Researcher: The target is an EscG/YscG/SsaH family type III secretion needle protein co-chaperone from Parashewanella: MMESEDKRLLVEAAVAAGNHGLKKQAYAMIKVFPELILDEEDRKICTSVIYFALNEASKAVSELQSCNSEAAQALRVLFSGPISSQKQKEVLSNKLIAVRS

The starting design is a 91-residue minibinder: MSEKEFDELLSELQELVKEIMMTAAEQAVKLFSGKKPSGGKKYGLKDVFFIDEKQYEKVIDILKKMLEIADNPEDKKILKALVDFFAKLFA

This is the structural model for those sequences.
Amino acid sequence: MMESEDKRLLVEAAVAAGNHGLKKQAYAMIKVFPELILDEEDRKICTSVIYFALNEASKAVSELQSCNSEAAQALRVLFSGPISSQKQKEVLSNKLIAVRS
Amino acid sequence: MSEKEFDELLSELQELVKEIMMTAAEQAVKLFSGKKPSGGKKYGLKDVFFIDEKQYEKVIDILKKMLEIADNPEDKKILKALVDFFAKLFA
Repeated sequence: MMESEDKRLLVEAAVAAGNHGLKKQAYAMIKVFPELILDEEDRKICTSVIYFALNEASKAVSELQSCNSEAAQALRVLFSGPISSQKQKEVLSNKLIAVRS
Repeated sequence: MSEKEFDELLSELQELVKEIMMTAAEQAVKLFSGKKPSGGKKYGLKDVFFIDEKQYEKVIDILKKMLEIADNPEDKKILKALVDFFAKLFA
């Protein structure tokens, strides 16, 4: 509880809070997944959801690119839904936003 | 079309997924607290990305509402796959 659990609780709190400055701790969790989660797709989905929770949508989508299951494809769309469409719409919207700013 | 309603539901779903993962992070930390994977017992998606009944019902409610609004079969297929994914996750 004092040493290892304190450090692990800090990582847990950082991920739970969604704090942008604690991405390094979330990355540390992802690095240990190969030792804990044997199924490759499960591992990639867990990694992707963590990236998405940290507002790293591009990385979340990229992690799922190699997954072929319907679930992984649906999650990829969910994580890149309006954001991915917004890249195309963003080109048009950037013209409008740039004019206004 | 209910473009604003669909976008609001999508945002709600995305935030709910983030909330679910943040809650599940507490369980993920316990998985890392010195435990070693064993060849006979492995951690799976449900052990890391945990969803409770209240969260599940909220996710399904949002997805059903989005299905009612969705026009094209590709969006419907994606939403149905998400319903199946969360149902398996909860089960």

How does it sit?

Modeller: All structures and binding effects here come from computation, with none measured in a laboratory. The binder's first helix lies along target M29, V49, F52, A53 and L78. A loop covers target L36, L38, D42 and C46, and the third helix meets the target's helical stretch from E70 to L78.

Researcher: Take binder replacements V29→I, P37→I, L45→P and I78→T. V29 has no steady partner, P37 touches target L36, and I78 meets A74 and V77. L45 rests against target D42, I45 and C46, its backbone hydrogen-bonding to D42. Is this mutant a stronger or weaker candidate?

Modeller: Weaker, the predictions say. Binder I29 reaches target Q25, A26 and M29, but P45 loses target I45 and the hydrogen bond, and the binder shifts. Proline has no backbone NH to donate, which may contribute.

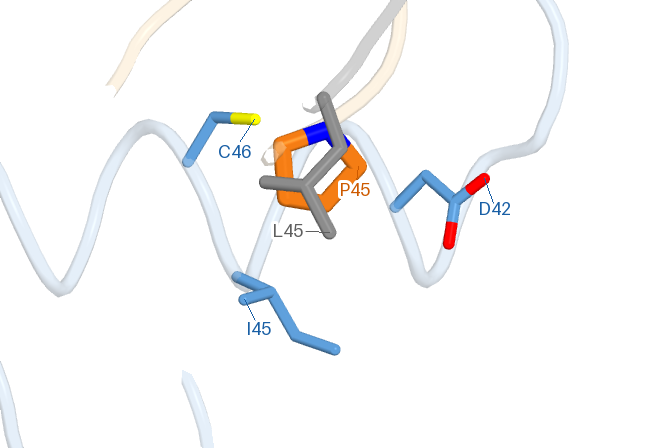
Binder L45→P beside target D42, I45 and C46, with the old side chain gray, the new one orange and target residues blue. Dashes in these pictures mark polar contacts in a single prediction; only those that persist from model to model count as bonds in the text.

Researcher: Next are K18→E, A28→F, L31→M and V48→P. K18 touches target F52 and A53 and hydrogen-bonds to N55. A28 meets M29, V48 meets F33 and C46, and L31 has no partner. Keep, cut or indifferent?

Modeller: Cut; predicted binding worsens. In a shifted pose, binder F28 adds target F33 and L36, but E18 only grazes F52 and A53. Its lost bond to N55 is one plausible cost.

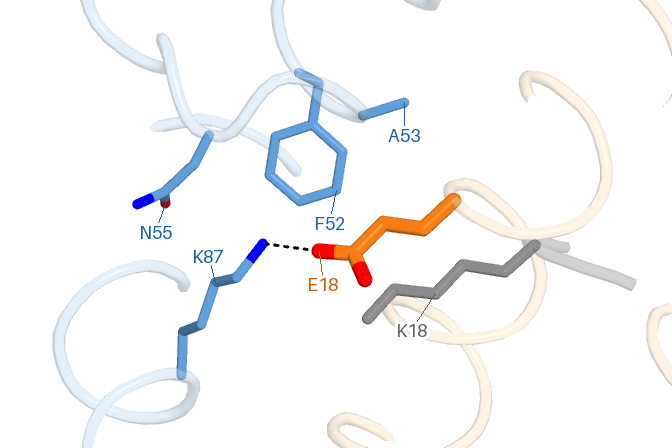
Binder K18→E near target F52, A53, N55 and K87.

Researcher: Y43 touches target L36 and shares a backbone hydrogen bond with it. F85 lies against target I45, A71 and L75. Are Y43→F and F85→V beneficial?

Modeller: No, they are predicted to be very detrimental, leaving no reliable placement. Phenylalanine keeps tyrosine's ring and backbone, so I suspect the small valine more, though neither is tested alone.

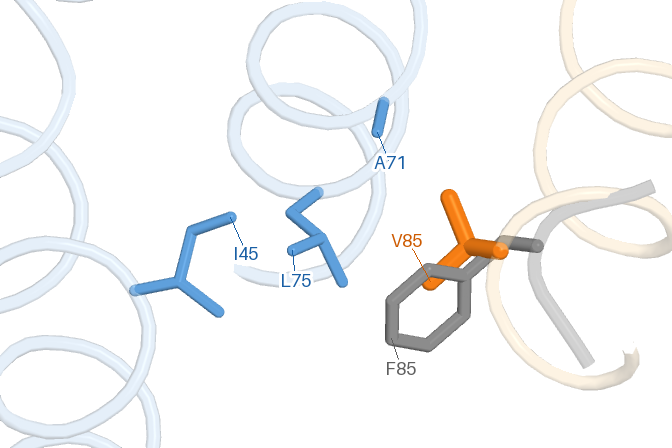
Binder F85→V with target I45, A71 and L75.

Researcher: Consider V29→F, K35→V, A81→Q and F85→L. V29 and K35 lack partners, A81 touches target E70, and F85 spans I45, A71 and L75. Is that deleterious?

Modeller: Yes, deleterious in the model. Binder F29 finds target M29 and Q81 retains E70, but L85 misses target I45. The binder moves, and its M21 leaves I50 and A53. Thinner hydrophobic packing may be responsible.

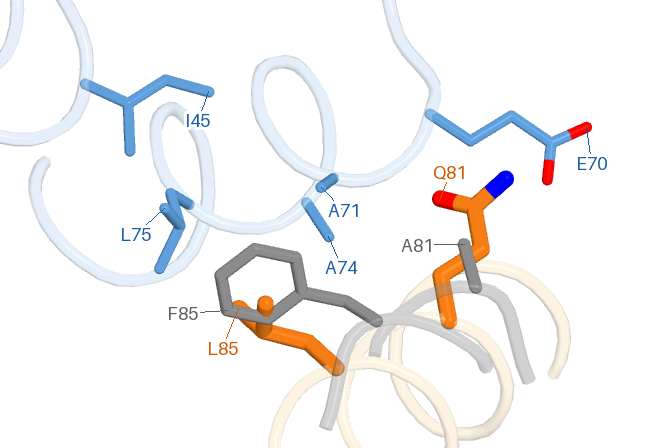
Binder F85→L and A81→Q among target I45, E70, A71, A74 and L75.

Researcher: L45→A and I78→P alter the residues covering target D42, I45 and C46, and A74 and V77, respectively. Stronger or weaker?

Modeller: Far weaker by prediction, with no dependable arrangement. Alanine removes most of a hydrophobic side chain, and proline probably disrupts the third helix.

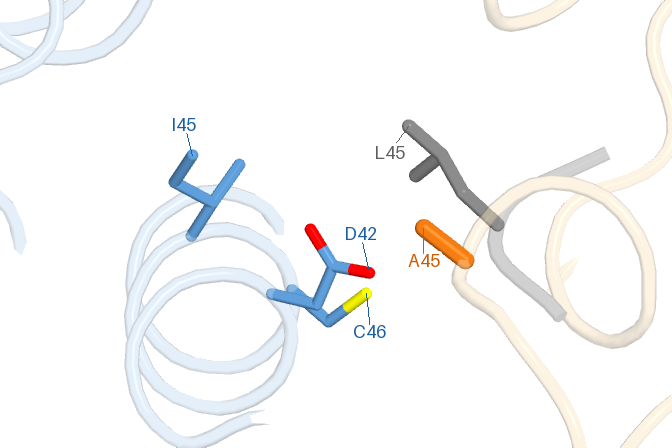
Binder L45→A beside target D42, I45 and C46.

Researcher: Give me a call on L13→Y, Y43→F, L82→V and F85→L. L13 touches target L78, Y43 meets L36, L82 covers A74, L75 and L78, and F85 spans I45, A71 and L75.

Modeller: Cut; expected binding falls sharply, and the complex is too uncertain to interpret. Shrinking binder positions 82 and 85 together could leave target L75 poorly covered.

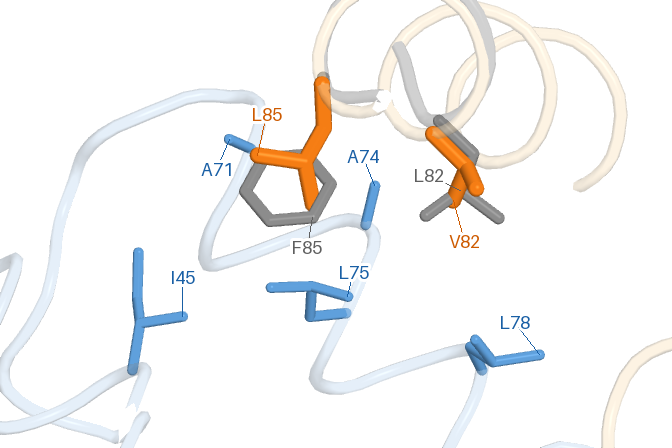
Binder F85→L and L82→V, laid onto the earlier pose, with target I45, A71, A74, L75 and L78.

Researcher: Can M21→L with V29→A be regarded as beneficial? M21 reaches target V49, I50 and A53, while V29 has no regular contact.

Modeller: No, the computed effect is detrimental. The binder repositions, with A29 touching target Q25 and L21 keeping only V49. Leucine branches early and may lack the reach this patch needs.

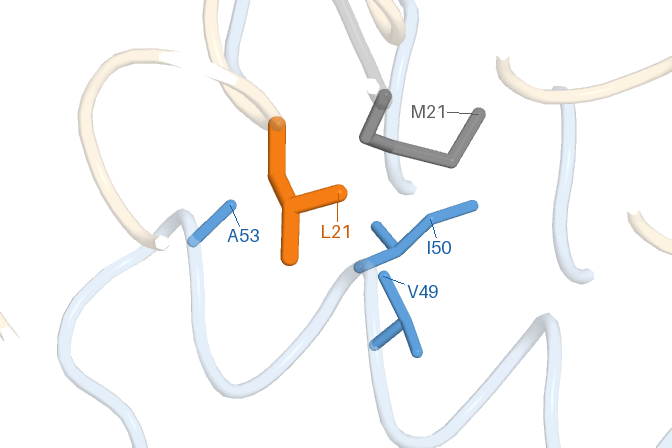
Binder M21→L facing target V49, I50 and A53.

Researcher: M22 just brushes target V15, and K42 rests on L38. Are M22→F and K42→R deleterious?

Modeller: No, they are predicted to be about neutral, so neither is kept. After a shift, binder F22 meets target A53, while R42 preserves the charge and the L38 contact. The added contact brings no evident gain.

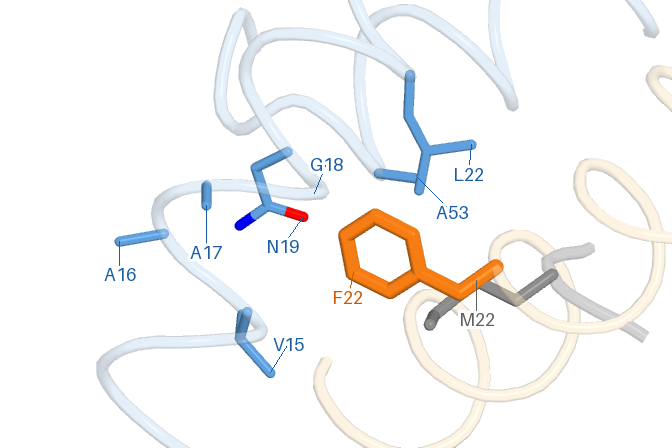
Binder M22→F near target V15, L22 and A53.

Researcher: Now Q14→L, L31→I, K77→N and F85→L. Q14 touches target F52 and hydrogen-bonds to the L78 backbone. F85 spans I45, A71 and L75, and the others have no steady contacts. Stronger or weaker?

Modeller: Much weaker, the model suggests, with no trustworthy docking. Leucine cannot make glutamine's side-chain hydrogen bond, which may compound the loss of the ring at binder position 85.

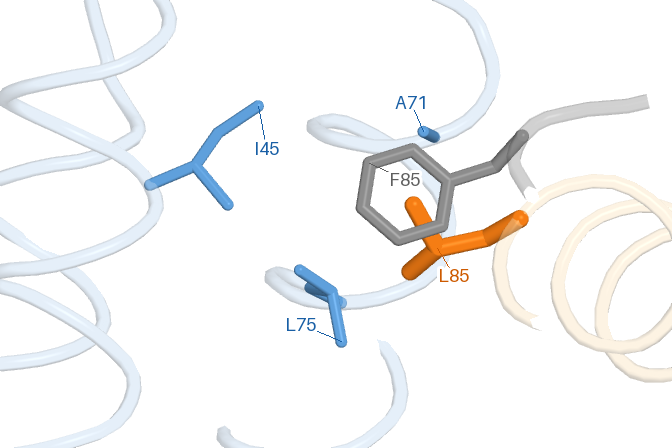
Binder F85→L beside target I45, A71 and L75.

Researcher: What about M21→F, A25→L, V29→I and L45→I? M21 meets target V49, I50 and A53, and L45 meets D42, I45 and C46, with a backbone bond to D42. A25 and V29 lack partners. Keep or cut?

Modeller: Keep; predicted binding improves, and this becomes the running best. In an adjusted pose, binder F21 touches target V49 and F79, L25 meets L22, A26 and I50, and I29 meets Q25. Binder I45 keeps the old packing without the hydrogen bond. Broader hydrophobic coverage probably helps, though the credit belongs to the set.

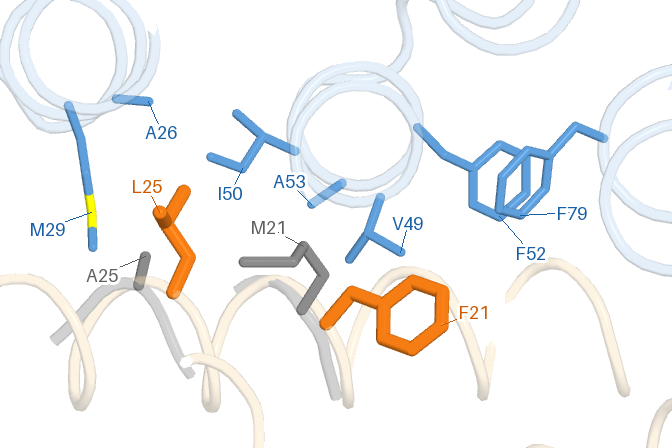
Binder M21→F and A25→L, with the old binder laid onto the new pose, near target A26, V49, I50 and F79.

Researcher: In that design, L10 only skims target L78, and loop residue G39 has no partner. Are L10→F and G39→L beneficial?

Modeller: Yes, beneficial by prediction, and both join the running best. Binder F10 spreads over target V77, L78, P82 and I83, while F21 gains F52 and A53, and L25 gains L54. The larger ring seems suited to that nonpolar surface. Binder L39 makes no steady contact but could affect the loop's shape.

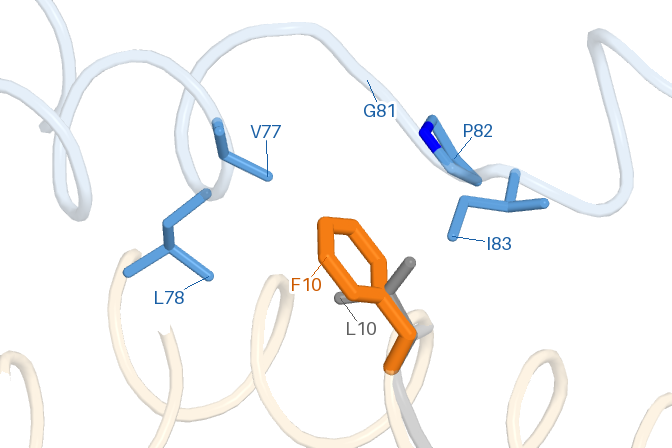
Binder L10→F, with the old binder laid onto the new pose, by target V77, L78, P82 and I83.

Researcher: V48 now touches target F33 and I37, and F49 covers C46, V49 and I50. Are V48→K and F49→M deleterious?

Modeller: Yes, the modelled effect is deleterious. Neither new residue holds a contact, the binder moves, and its K42 and I45 lose packing too. Flexible side chains, one of them charged, probably fit this hydrophobic patch poorly.

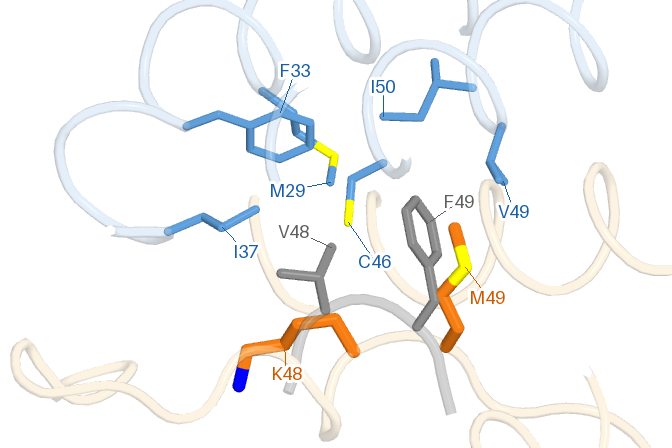
Binder F49→M and V48→K near target F33, I37, C46, V49 and I50.

Researcher: I29 lies against target L22, Q25 and M29, while E74 has no partner. Would I29→N with E74→D be stronger or weaker?

Modeller: Weaker, as computed. Binder N29 hardly reaches those residues, D74 stays unengaged, and F21 loses target F52, A53 and F79. A polar amide likely makes a poor cover for leucine and methionine.

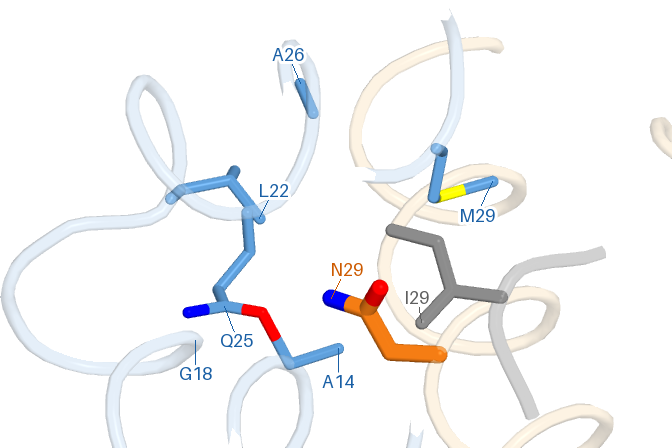
Binder I29→N near target L22, Q25 and M29.

Researcher: Your call on K18→Q and K42→F? K18 touches target F52 and hydrogen-bonds to N55, and K42 rests on L38.

Modeller: Keep; binding is expected to improve, giving a new running best. Binder Q18 retains both contacts and adds a hydrogen bond to the target's F52 backbone, while F42 stays on L38. An amide that can donate and accept bonds, or a ring against leucine, could explain the gain.

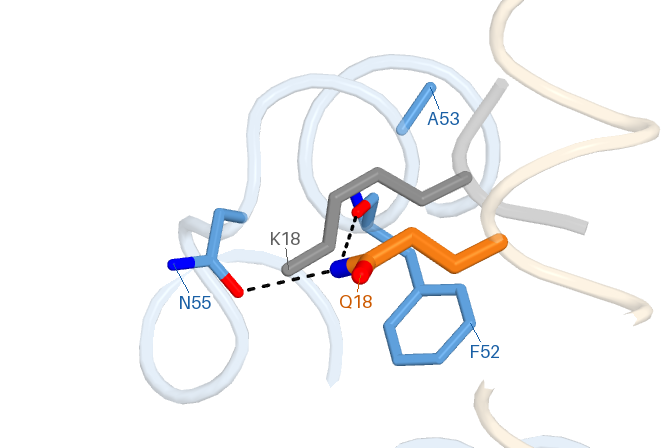
Binder K18→Q with target F52, A53 and N55.

Researcher: Consider Q14→I, F32→K, F42→L and A81→I. Q14 bonds to the target's L78 backbone, F32 covers M29 and L36, F42 meets L38, and A81 meets E70. Is this beneficial?

Modeller: No, it is strongly detrimental in the predictions. Binder I14 meets target G81 and P82, and I81 adds A74, but K32 and L42 make only glancing contact. The hydrogen bonds from binder positions 14 and 18 to L78, F52 and N55 vanish. The new contacts, including a Q18 bond to the A53 backbone, apparently cannot compensate.

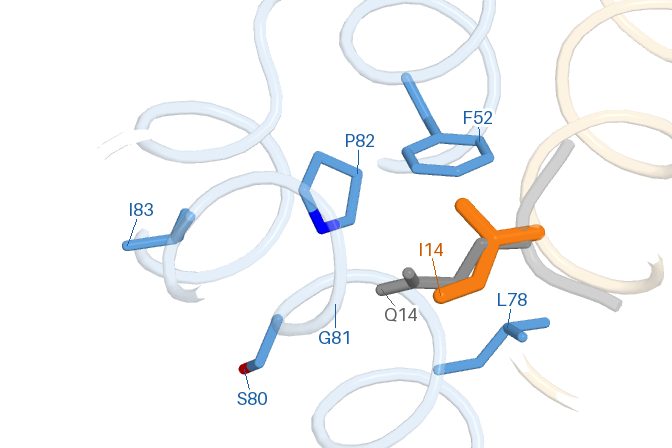
Binder Q14→I near target F52, L78, G81 and P82.

Researcher: Are K4→E, F49→S, I78→R and F85→H deleterious? K4 has no partner, F49 covers target C46, V49 and I50, I78 meets A74 and V77, and F85 spans I45, A71 and L75.

Modeller: Yes, severely so by prediction, and no credible pose emerges. Polar or charged groups probably suit these hydrophobic sites badly.

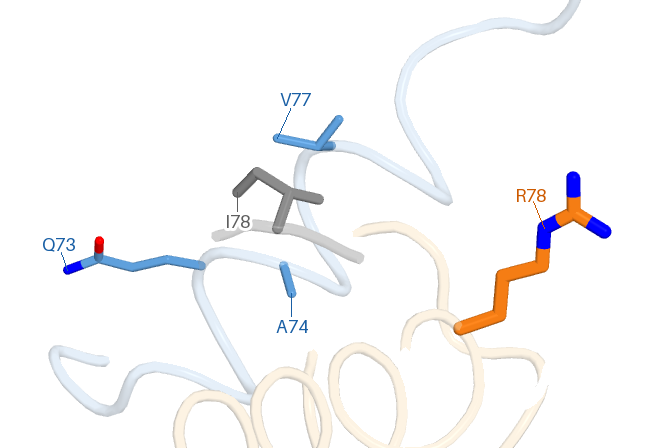
Binder I78→R, laid onto the earlier pose, beside target Q73, A74 and V77.

Researcher: K4 makes no steady contact, and P37 touches target L36. Would K4→R with P37→A be stronger or weaker?

Modeller: Neither; predicted binding is roughly equivalent, so the running best stands. Binder R4 remains unengaged and A37 only brushes target R8. The backbone bond to target L36 passes from binder Y43 to F42, suggesting that the loop can adjust.

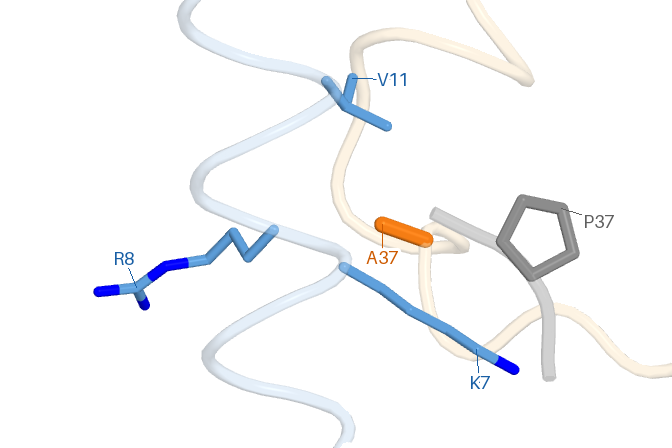
Binder P37→A, with the old binder laid onto the new pose, near target K7, R8 and V11.

Researcher: Which design is best overall?

Modeller: The one carrying L10→F, K18→Q, M21→F, A25→L, V29→I, G39→L, K42→F and L45→I. Its predicted binding is far better than the start's, and its interface is confidently modelled. Its sequence is: MSEKEFDELFSELQELVQEIFMTALEQAIKLFSGKKPSLGKFYGIKDVFFIDEKQYEKVIDILKKMLEIADNPEDKKILKALVDFFAKLFA

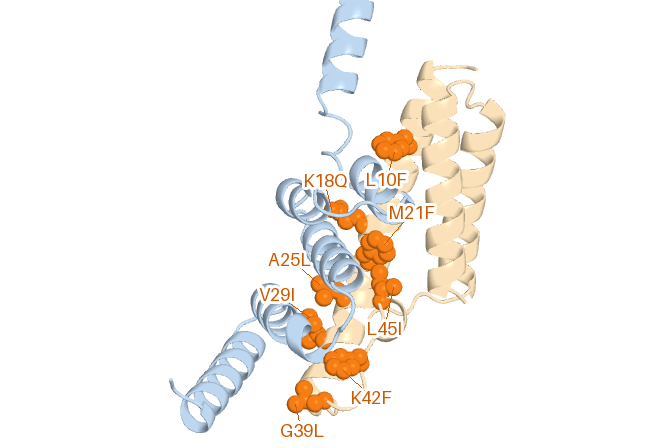
The final complex, with the target pale blue, the binder pale orange and side chains that differ from the start as orange spheres.

Researcher: What does this target want from a binder?

Modeller: The predictions favor broad hydrophobic coverage with a few hydrogen bonds, though replacements made in groups leave individual roles uncertain. On the binder's first helix, they favor rings at 10, 21 and 32, against target L78, F79 and M29 respectively, and large aliphatic side chains at 25 and 29, around target A26. Glutamines at 14 and 18 bond to the target's L78 and F52 backbones and to N55.

In the loop, they favor binder F42 on target L38, a backbone bond to L36, and hydrophobic I45, V48 and F49 over target F33, C46 and V49. On the third helix, binder I78, L82 and F85 cover the target from A71 to L78, and every mutant lacking F85 fares worse. The predictions discourage shrinking these anchors, making them polar, replacing them with proline, or trading the glutamines' hydrogen bonds for extra packing.